The target is an acyl carrier protein from an unclassified Fulvivirgaceae bacterium.

Target sequence: MEIKESIRNYIKTELVNNKDHQALSDSDQLIESGVIDSLGIMKLIGFLEDNMSVQIDDMELVPENFSSIDAITSLVEKKIA

Starting binder, a nanobody numbered sequentially along its chain: QVQLQESGGGLVQPGGSLRLSCSASGSLFSGNAMGWYRQALGKQRELVANIDDGGRTDYIDSVKGRFTISRDNAKNMVYLQMNSLKPEDTAVYFCNAFPLRNGERIDLRMYWGQGTQVTVSS

This is the structural model for those sequences.
Amino acid sequence: MEIKESIRNYIKTELVNNKDHQALSDSDQLIESGVIDSLGIMKLIGFLEDNMSVQIDDMELVPENFSSIDAITSLVEKKIA
Amino acid sequence: QVQLQESGGGLVQPGGSLRLSCSASGSLFSGNAMGWYRQALGKQRELVANIDDGGRTDYIDSVKGRFTISRDNAKNMVYLQMNSLKPEDTAVYFCNAFPLRNGERIDLRMYWGQGTQVTVSS
Repeated sequence: MEIKESIRNYIKTELVNNKDHQALSDSDQLIESGVIDSLGIMKLIGFLEDNMSVQIDDMELVPENFSSIDAITSLVEKKIA
Repeated sequence: QVQLQESGGGLVQPGGSLRLSCSASGSLFSGNAMGWYRQALGKQRELVANIDDGGRTDYIDSVKGRFTISRDNAKNMVYLQMNSLKPEDTAVYFCNAFPLRNGERIDLRMYWGQGTQVTVSS
């Protein structure tokens, strides 16, 4: 399964707060829109570290890296490369 | 400067219990997710449990059924009740706040206490 598809599936199934299941695009702003909250980000970090074998450093905890599925995917791809 | 202060650590035997407490400033606590992380000697810090403003919780698998996170919003306190302790639970435990905001801006900065040592040994 590709990195982006895995991240998208996890977010849609495990982290979306209100169960609206709206058509979430890969560029949608996850934090500003309220789709994902503080607890969701903490869970997402755990998922990424366990399933992608990466380690997310405190310096990487910035909005640019976690704002969308696209941004999260780019962060993971940089850490794997 | 915002403060988080942990207490309640100590030495216990396997199977024992401890209750950790964390006092937080109102600005860090009110409306925000709080949590407990731990770091064993020579290992990376790991999440243990989180609790949001509304009382929703999450735990790592290795502590489910043994640990309970709770919060007292009137006192700005977060607790971690640790039962059935095992040697692998030995670590420094850190209280954590994750406001997700700094004013009106999104800010993923996490805030940490100084830690309290938990040692599970015969």

Nothing here is measured in the lab: every structure, and the verdict on every replacement, comes from computational prediction.

## Position 108

The first mutant changes L to H at position 108, in CDR3, and is expected to reduce affinity. The leucine rests against the target's L61, V62, P63 and F66, whereas the histidine mutant cannot be placed reliably on the target. A polar ring probably suits this hydrophobic patch poorly. The starting design is kept.

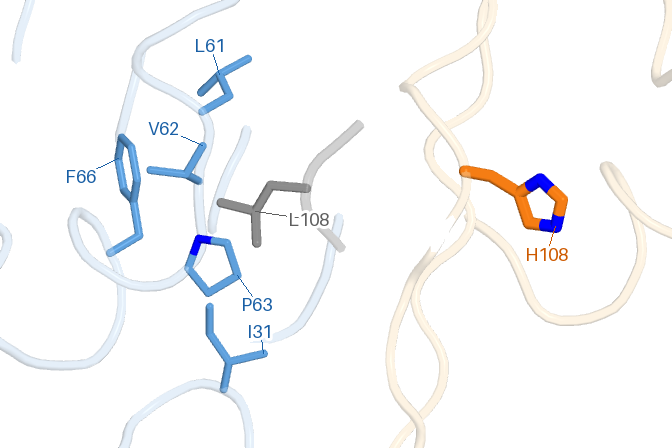
L to H at position 108, overlaid on the earlier pose, with the old side chain gray, the new one orange and target I31, L61, V62, P63 and F66 blue. The close-ups each come from a single predicted structure, whose polar contacts are dashed; only those that persist from model to model count as bonds in the text.

## Position 106

With I to L at position 106, also in CDR3, predicted affinity is about the same. The isoleucine lies against target I31, E32 and P63. Leucine has the same size and hydrophobicity, which may explain the tie, although the mutant's pose is too uncertain to show whether those contacts survive. I106 stays.

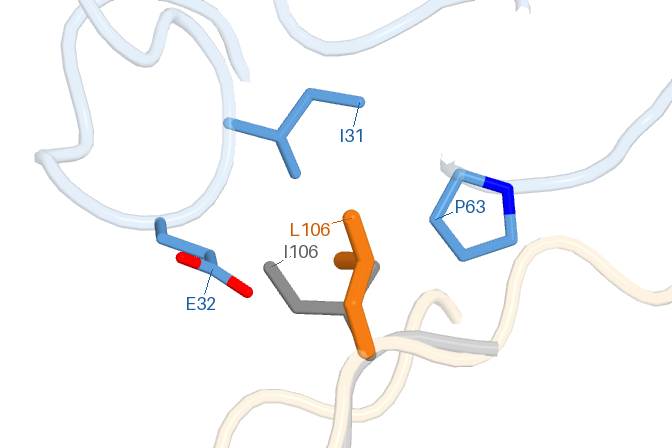
I to L at position 106, near target I31, E32 and P63.

## Position 56

Replacing R with K at position 56, in CDR2, leaves predicted affinity essentially unchanged. The arginine only grazes target L39, and the lysine makes no lasting contact. The charge is preserved and there is little contact to lose. The replacement is not adopted.

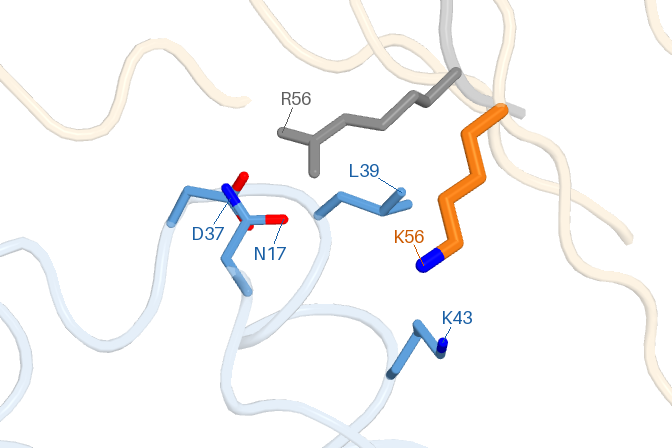
R to K at position 56, with target N17, D37, L39 and K43.

## Position 31

G to D at position 31, in CDR1, is expected to enhance affinity. Glycine has no stable contact, but aspartate lies against target D37 and hydrogen bonds with both the side chain and the backbone of target S38. The binder's N32 gains a backbone hydrogen bond to S38 as F98 loses one, and its Y37 meets target M42. The new bonds appear to outweigh the cost of bringing two negative charges together. This mutant becomes the best design so far.

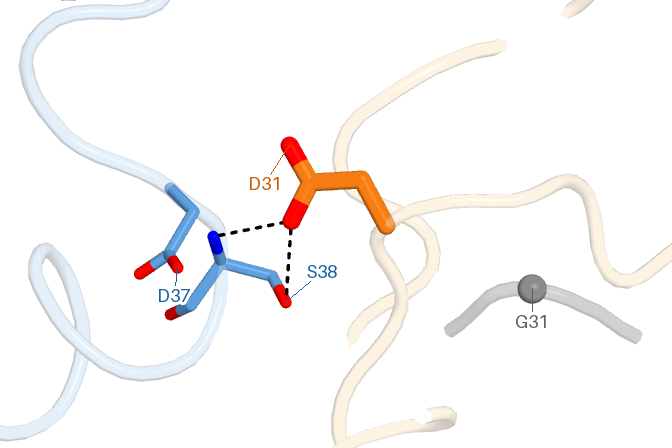
G to D at position 31, with the old binder overlaid on the new pose beside target D37 and S38.

## Position 51

Predicted affinity falls with I to F at position 51, in CDR2. The isoleucine only brushes target L39, and the mutant has no dependable pose, so contacts do not explain the loss. The larger ring may disturb the nanobody's own packing. The replacement is dropped.

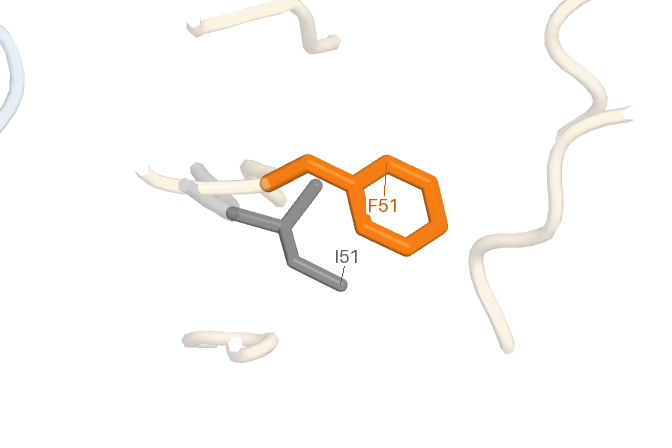
I to F at position 51, with no target residue near enough to be drawn.

## Positions 58 and 108

This mutant combines D to R at position 58, in CDR2, with L to R at position 108. Predicted affinity falls sharply, and the pose becomes uncertain. The binder's D58 sits against target K43, where arginine would put like charges together. L108 covers target L61, V62 and F66, an unwelcoming surface for a charge. Either replacement could be responsible, and neither is kept.

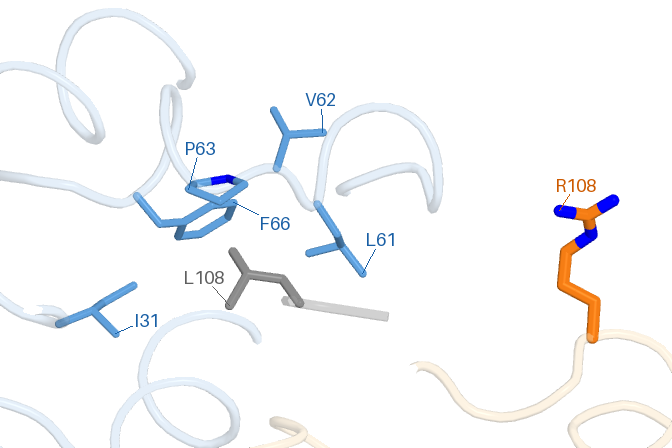
L to R at position 108, overlaid on the earlier pose with target I31, L61, V62, P63 and F66.

## Positions 101 and 106

Two CDR3 replacements, R to F at position 101 and I to M at position 106, are together expected to reduce affinity greatly. R101 hydrogen bonds to the backbone of target I31, which a phenylalanine side chain cannot do. Methionine is more flexible than isoleucine and may fit less snugly against target I31, E32 and P63. With no reliable pose and two changes, the cause remains open. Both are discarded.

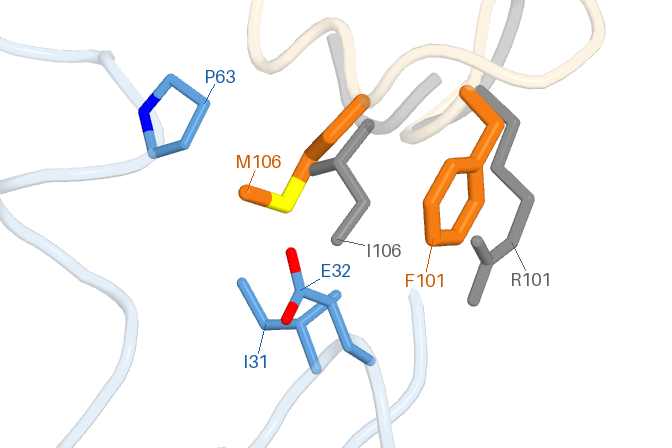
R to F at position 101 and I to M at position 106, with target I31, E32 and P63.

## Positions 51 and 110

Pairing I to A at position 51 with M to R at position 110, in CDR3, raises predicted affinity. Alanine, like isoleucine, scarcely reaches target L39. Arginine keeps the methionine's contacts with target M42 and L61 and adds a salt bridge to target D58, which also gains a hydrogen bond from the binder's W112. Arginine's long hydrocarbon stem and charged tip plausibly suit this mixed surface, though its effect cannot be separated from the alanine's. Both replacements join D31 in the best design so far.

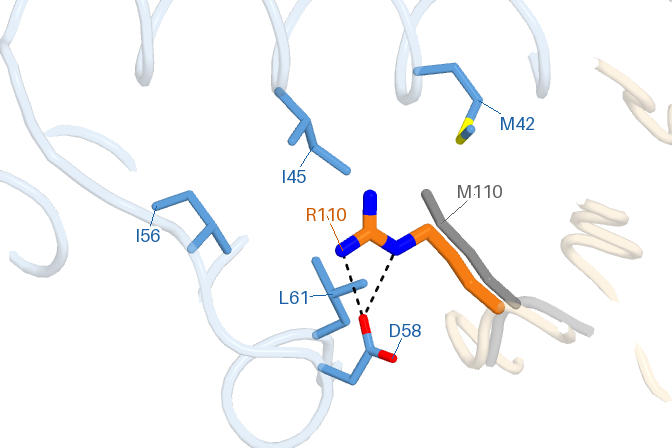
M to R at position 110, among target M42, I45, I56, D58 and L61.

## Position 32

N to S at position 32, in CDR1, is expected to reduce affinity. The backbone of N32 hydrogen bonds to target S38, but serine has no steady contact. The neighboring D31 also loses its contact with target D37 and its bond to the S38 backbone. New packing by the binder's A33, R56 and L100 does not appear to compensate. Since the bond lost at position 32 comes from the backbone, asparagine may act by shaping the loop. N32 is retained.

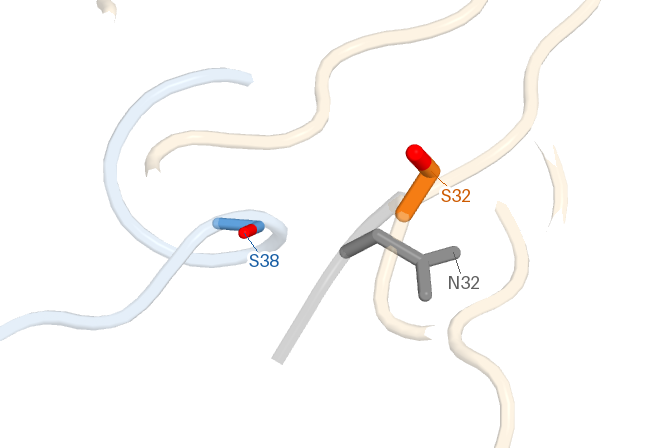
N to S at position 32, beside target S38.

## Positions 32 and 57

Predicted affinity falls when N to M at position 32 accompanies T to S at position 57, in CDR2. Methionine makes only glancing contact with target S38, the backbone hydrogen bond is gone, and the binder's D31 loses two bonds to S38. Position 57 gives up a marginal contact with target L39. The resemblance to the S32 mutant points toward position 32 without proving it. Neither replacement is kept.

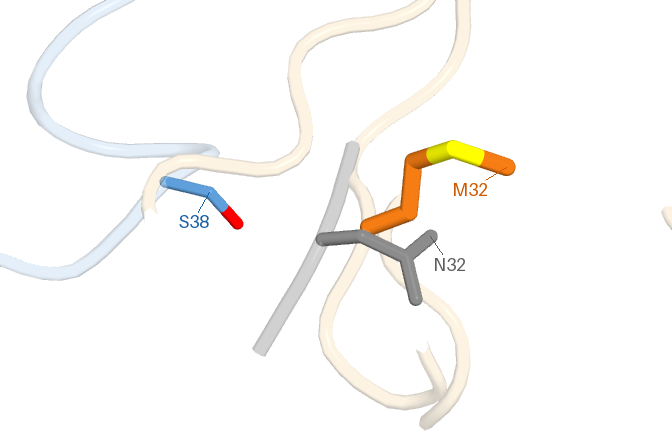
N to M at position 32, beside target S38.

## Positions 98 and 102

In CDR3, F to L at position 98 and N to R at position 102 together make no clear difference to predicted affinity. Leucine contacts target S38, I41 and M42 just as phenylalanine does, suggesting that an aromatic ring is not essential. Neither residue at position 102 engages the target steadily, and contacts elsewhere are both gained and lost. The best design so far is unchanged.

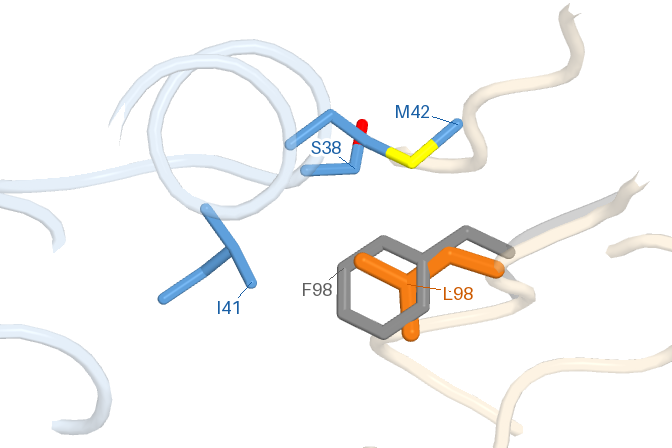
F to L at position 98, against target S38, I41 and M42.

## Position 31 with threonine

D to T at position 31 brings a large fall in predicted affinity, and the mutant has no trustworthy pose. Threonine removes the like charge beside target D37, but also the carboxylate that bonds with target S38. Its branched side chain may be unable to reproduce that geometry, or may strain the loop. D31 stays.

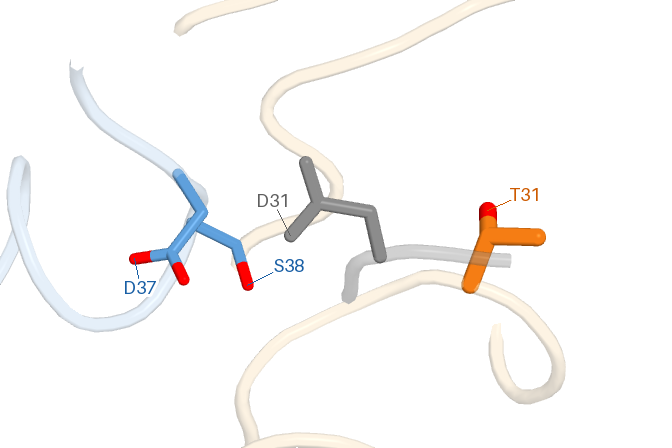
D to T at position 31, overlaid on the earlier pose with target D37 and S38.

## Position 32 with aspartate

Changing N to D at position 32 is expected to reduce affinity greatly. Despite its similar shape, aspartate loses the backbone hydrogen bond to target S38 and hardly meets that residue. The binder's A33 bonds to S38 instead, while D31 loses its contact with target D37 and its bond to the S38 backbone. Another negative charge near those two aspartates may explain why this loss exceeds the one with serine. The mutant is set aside.

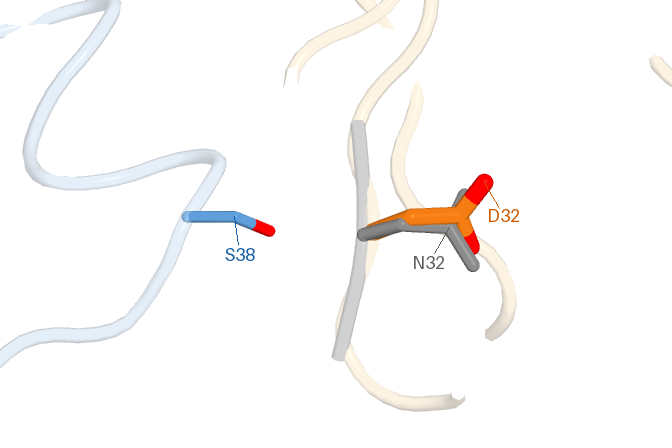
N to D at position 32, beside target S38.

## Positions 33 and 108

With A to N at position 33, in CDR1, and L to S at position 108, predicted affinity falls steeply. A33 rests on target S38, and L108 on target I31, L61, V62 and F66. Both become polar, and no reliable pose remains. The effects cannot be separated, but the result fits the earlier losses with histidine and arginine at position 108. Neither replacement is carried forward.

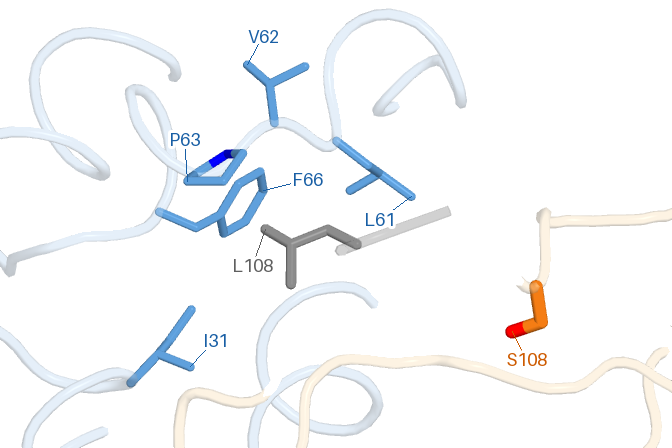
L to S at position 108, overlaid on the earlier pose with target I31, L61, V62, P63 and F66.

## Position 31 with glutamate

D to E at position 31 lowers predicted affinity. Glutamate keeps the hydrogen bond from its own backbone to target S38, but loses the other bonds to S38 and the contact with target D37. The charge is the same, so the extra carbon probably puts the carboxylate out of position. Aspartate is retained.

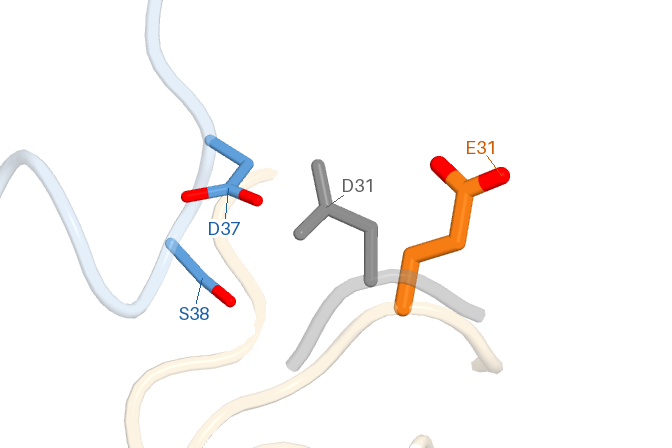
D to E at position 31, beside target D37 and S38.

## Positions 99 and 102

P to V at position 99, in CDR3, combined with N to R at position 102, is expected to enhance affinity greatly. Neither proline nor valine makes steady contact with the target. Arginine, unlike the asparagine, hydrogen bonds to the backbone of target I31 and I36. The binder's A33 also gains a backbone bond to target S38 and packing against L39 and M42, though a few other contacts disappear.

The same arginine made no stable contact when paired with L98. Removing the rigid proline may let the loop bring it into place, but neither replacement is tested alone. Both enter the best design so far.

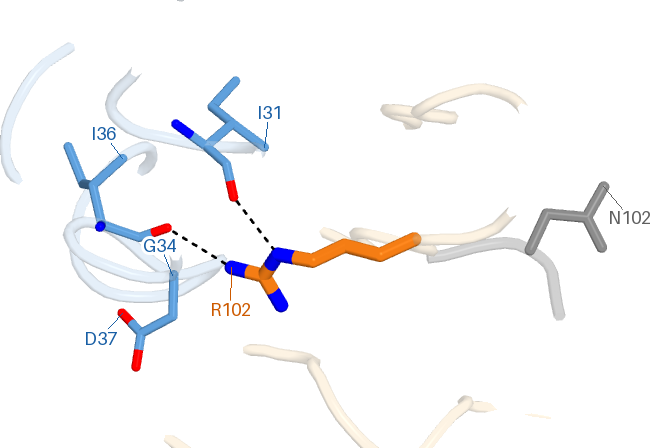
N to R at position 102, with the old binder overlaid on the new pose near target I31, G34, I36 and D37.

## Position 33

Predicted affinity rises with A to V at position 33. Valine keeps the alanine's packing against target S38, L39 and M42, though not its backbone hydrogen bond. The binder's F98 gains contact with target M42, and L108 with target L61 and P63, while framework Q44 and R45 lose some polar contacts. The larger nonpolar side chain probably fills the space beside L39 and M42 more fully. V33 is kept.

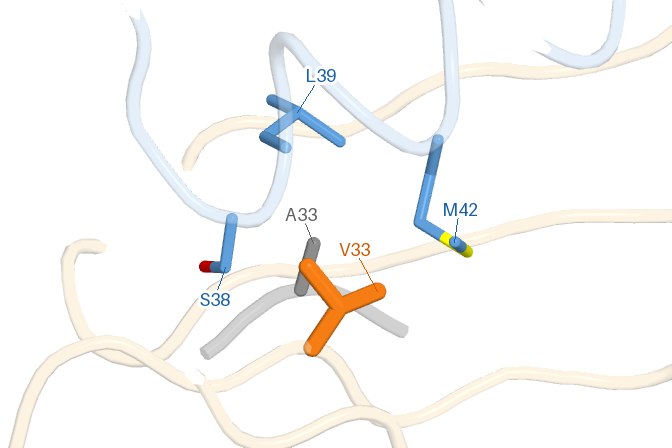
A to V at position 33, against target S38, L39 and M42.

## The resulting design

The best design overall carries D31, V33, A51, V99, R102 and R110. Its interface is modelled with confidence, and its predicted affinity is far higher than that of the starting nanobody.

Final sequence: QVQLQESGGGLVQPGGSLRLSCSASGSLFSDNVMGWYRQALGKQRELVANADDGGRTDYIDSVKGRFTISRDNAKNMVYLQMNSLKPEDTAVYFCNAFVLRRGERIDLRRYWGQGTQVTVSS

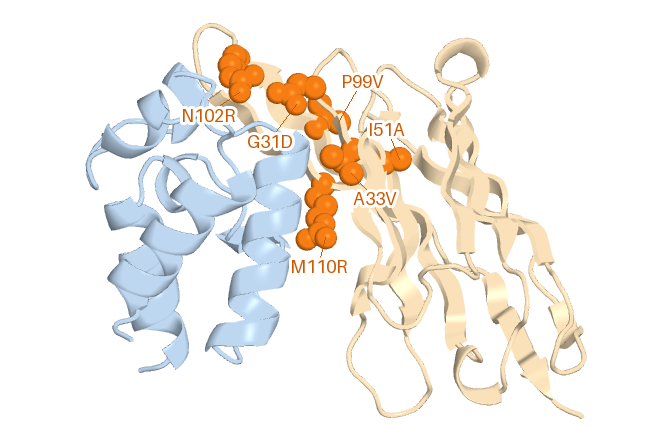
The final complex, with the target pale blue, the binder pale orange and side chains that differ from the start as orange spheres.

## What this target wants from a binder

The predictions favor precise hydrogen bonding around target S38. Binder position 31 does best with aspartate, despite nearby target D37, and position 32 with asparagine, which appears to hold the loop in place.

They also favor nonpolar side chains over the target's hydrophobic surface: valine at binder position 33 against L39 and M42, phenylalanine or perhaps leucine at 98 against I41 and M42, leucine at 100 and isoleucine at 106 against I31, and leucine at 108 against L61, V62 and P63.

Arginines appear useful where they reach a polar partner. The binder's R110 pairs with target D58, and R102 bonds to the backbone of target I31 and I36. Each arrives with a second replacement, A51 and V99 respectively, so the evidence supports keeping them as pairs.

The predictions argue against polar or charged residues at binder position 108, a bulky ring at 51, threonine or glutamate at 31, and replacing N32, especially with another acid.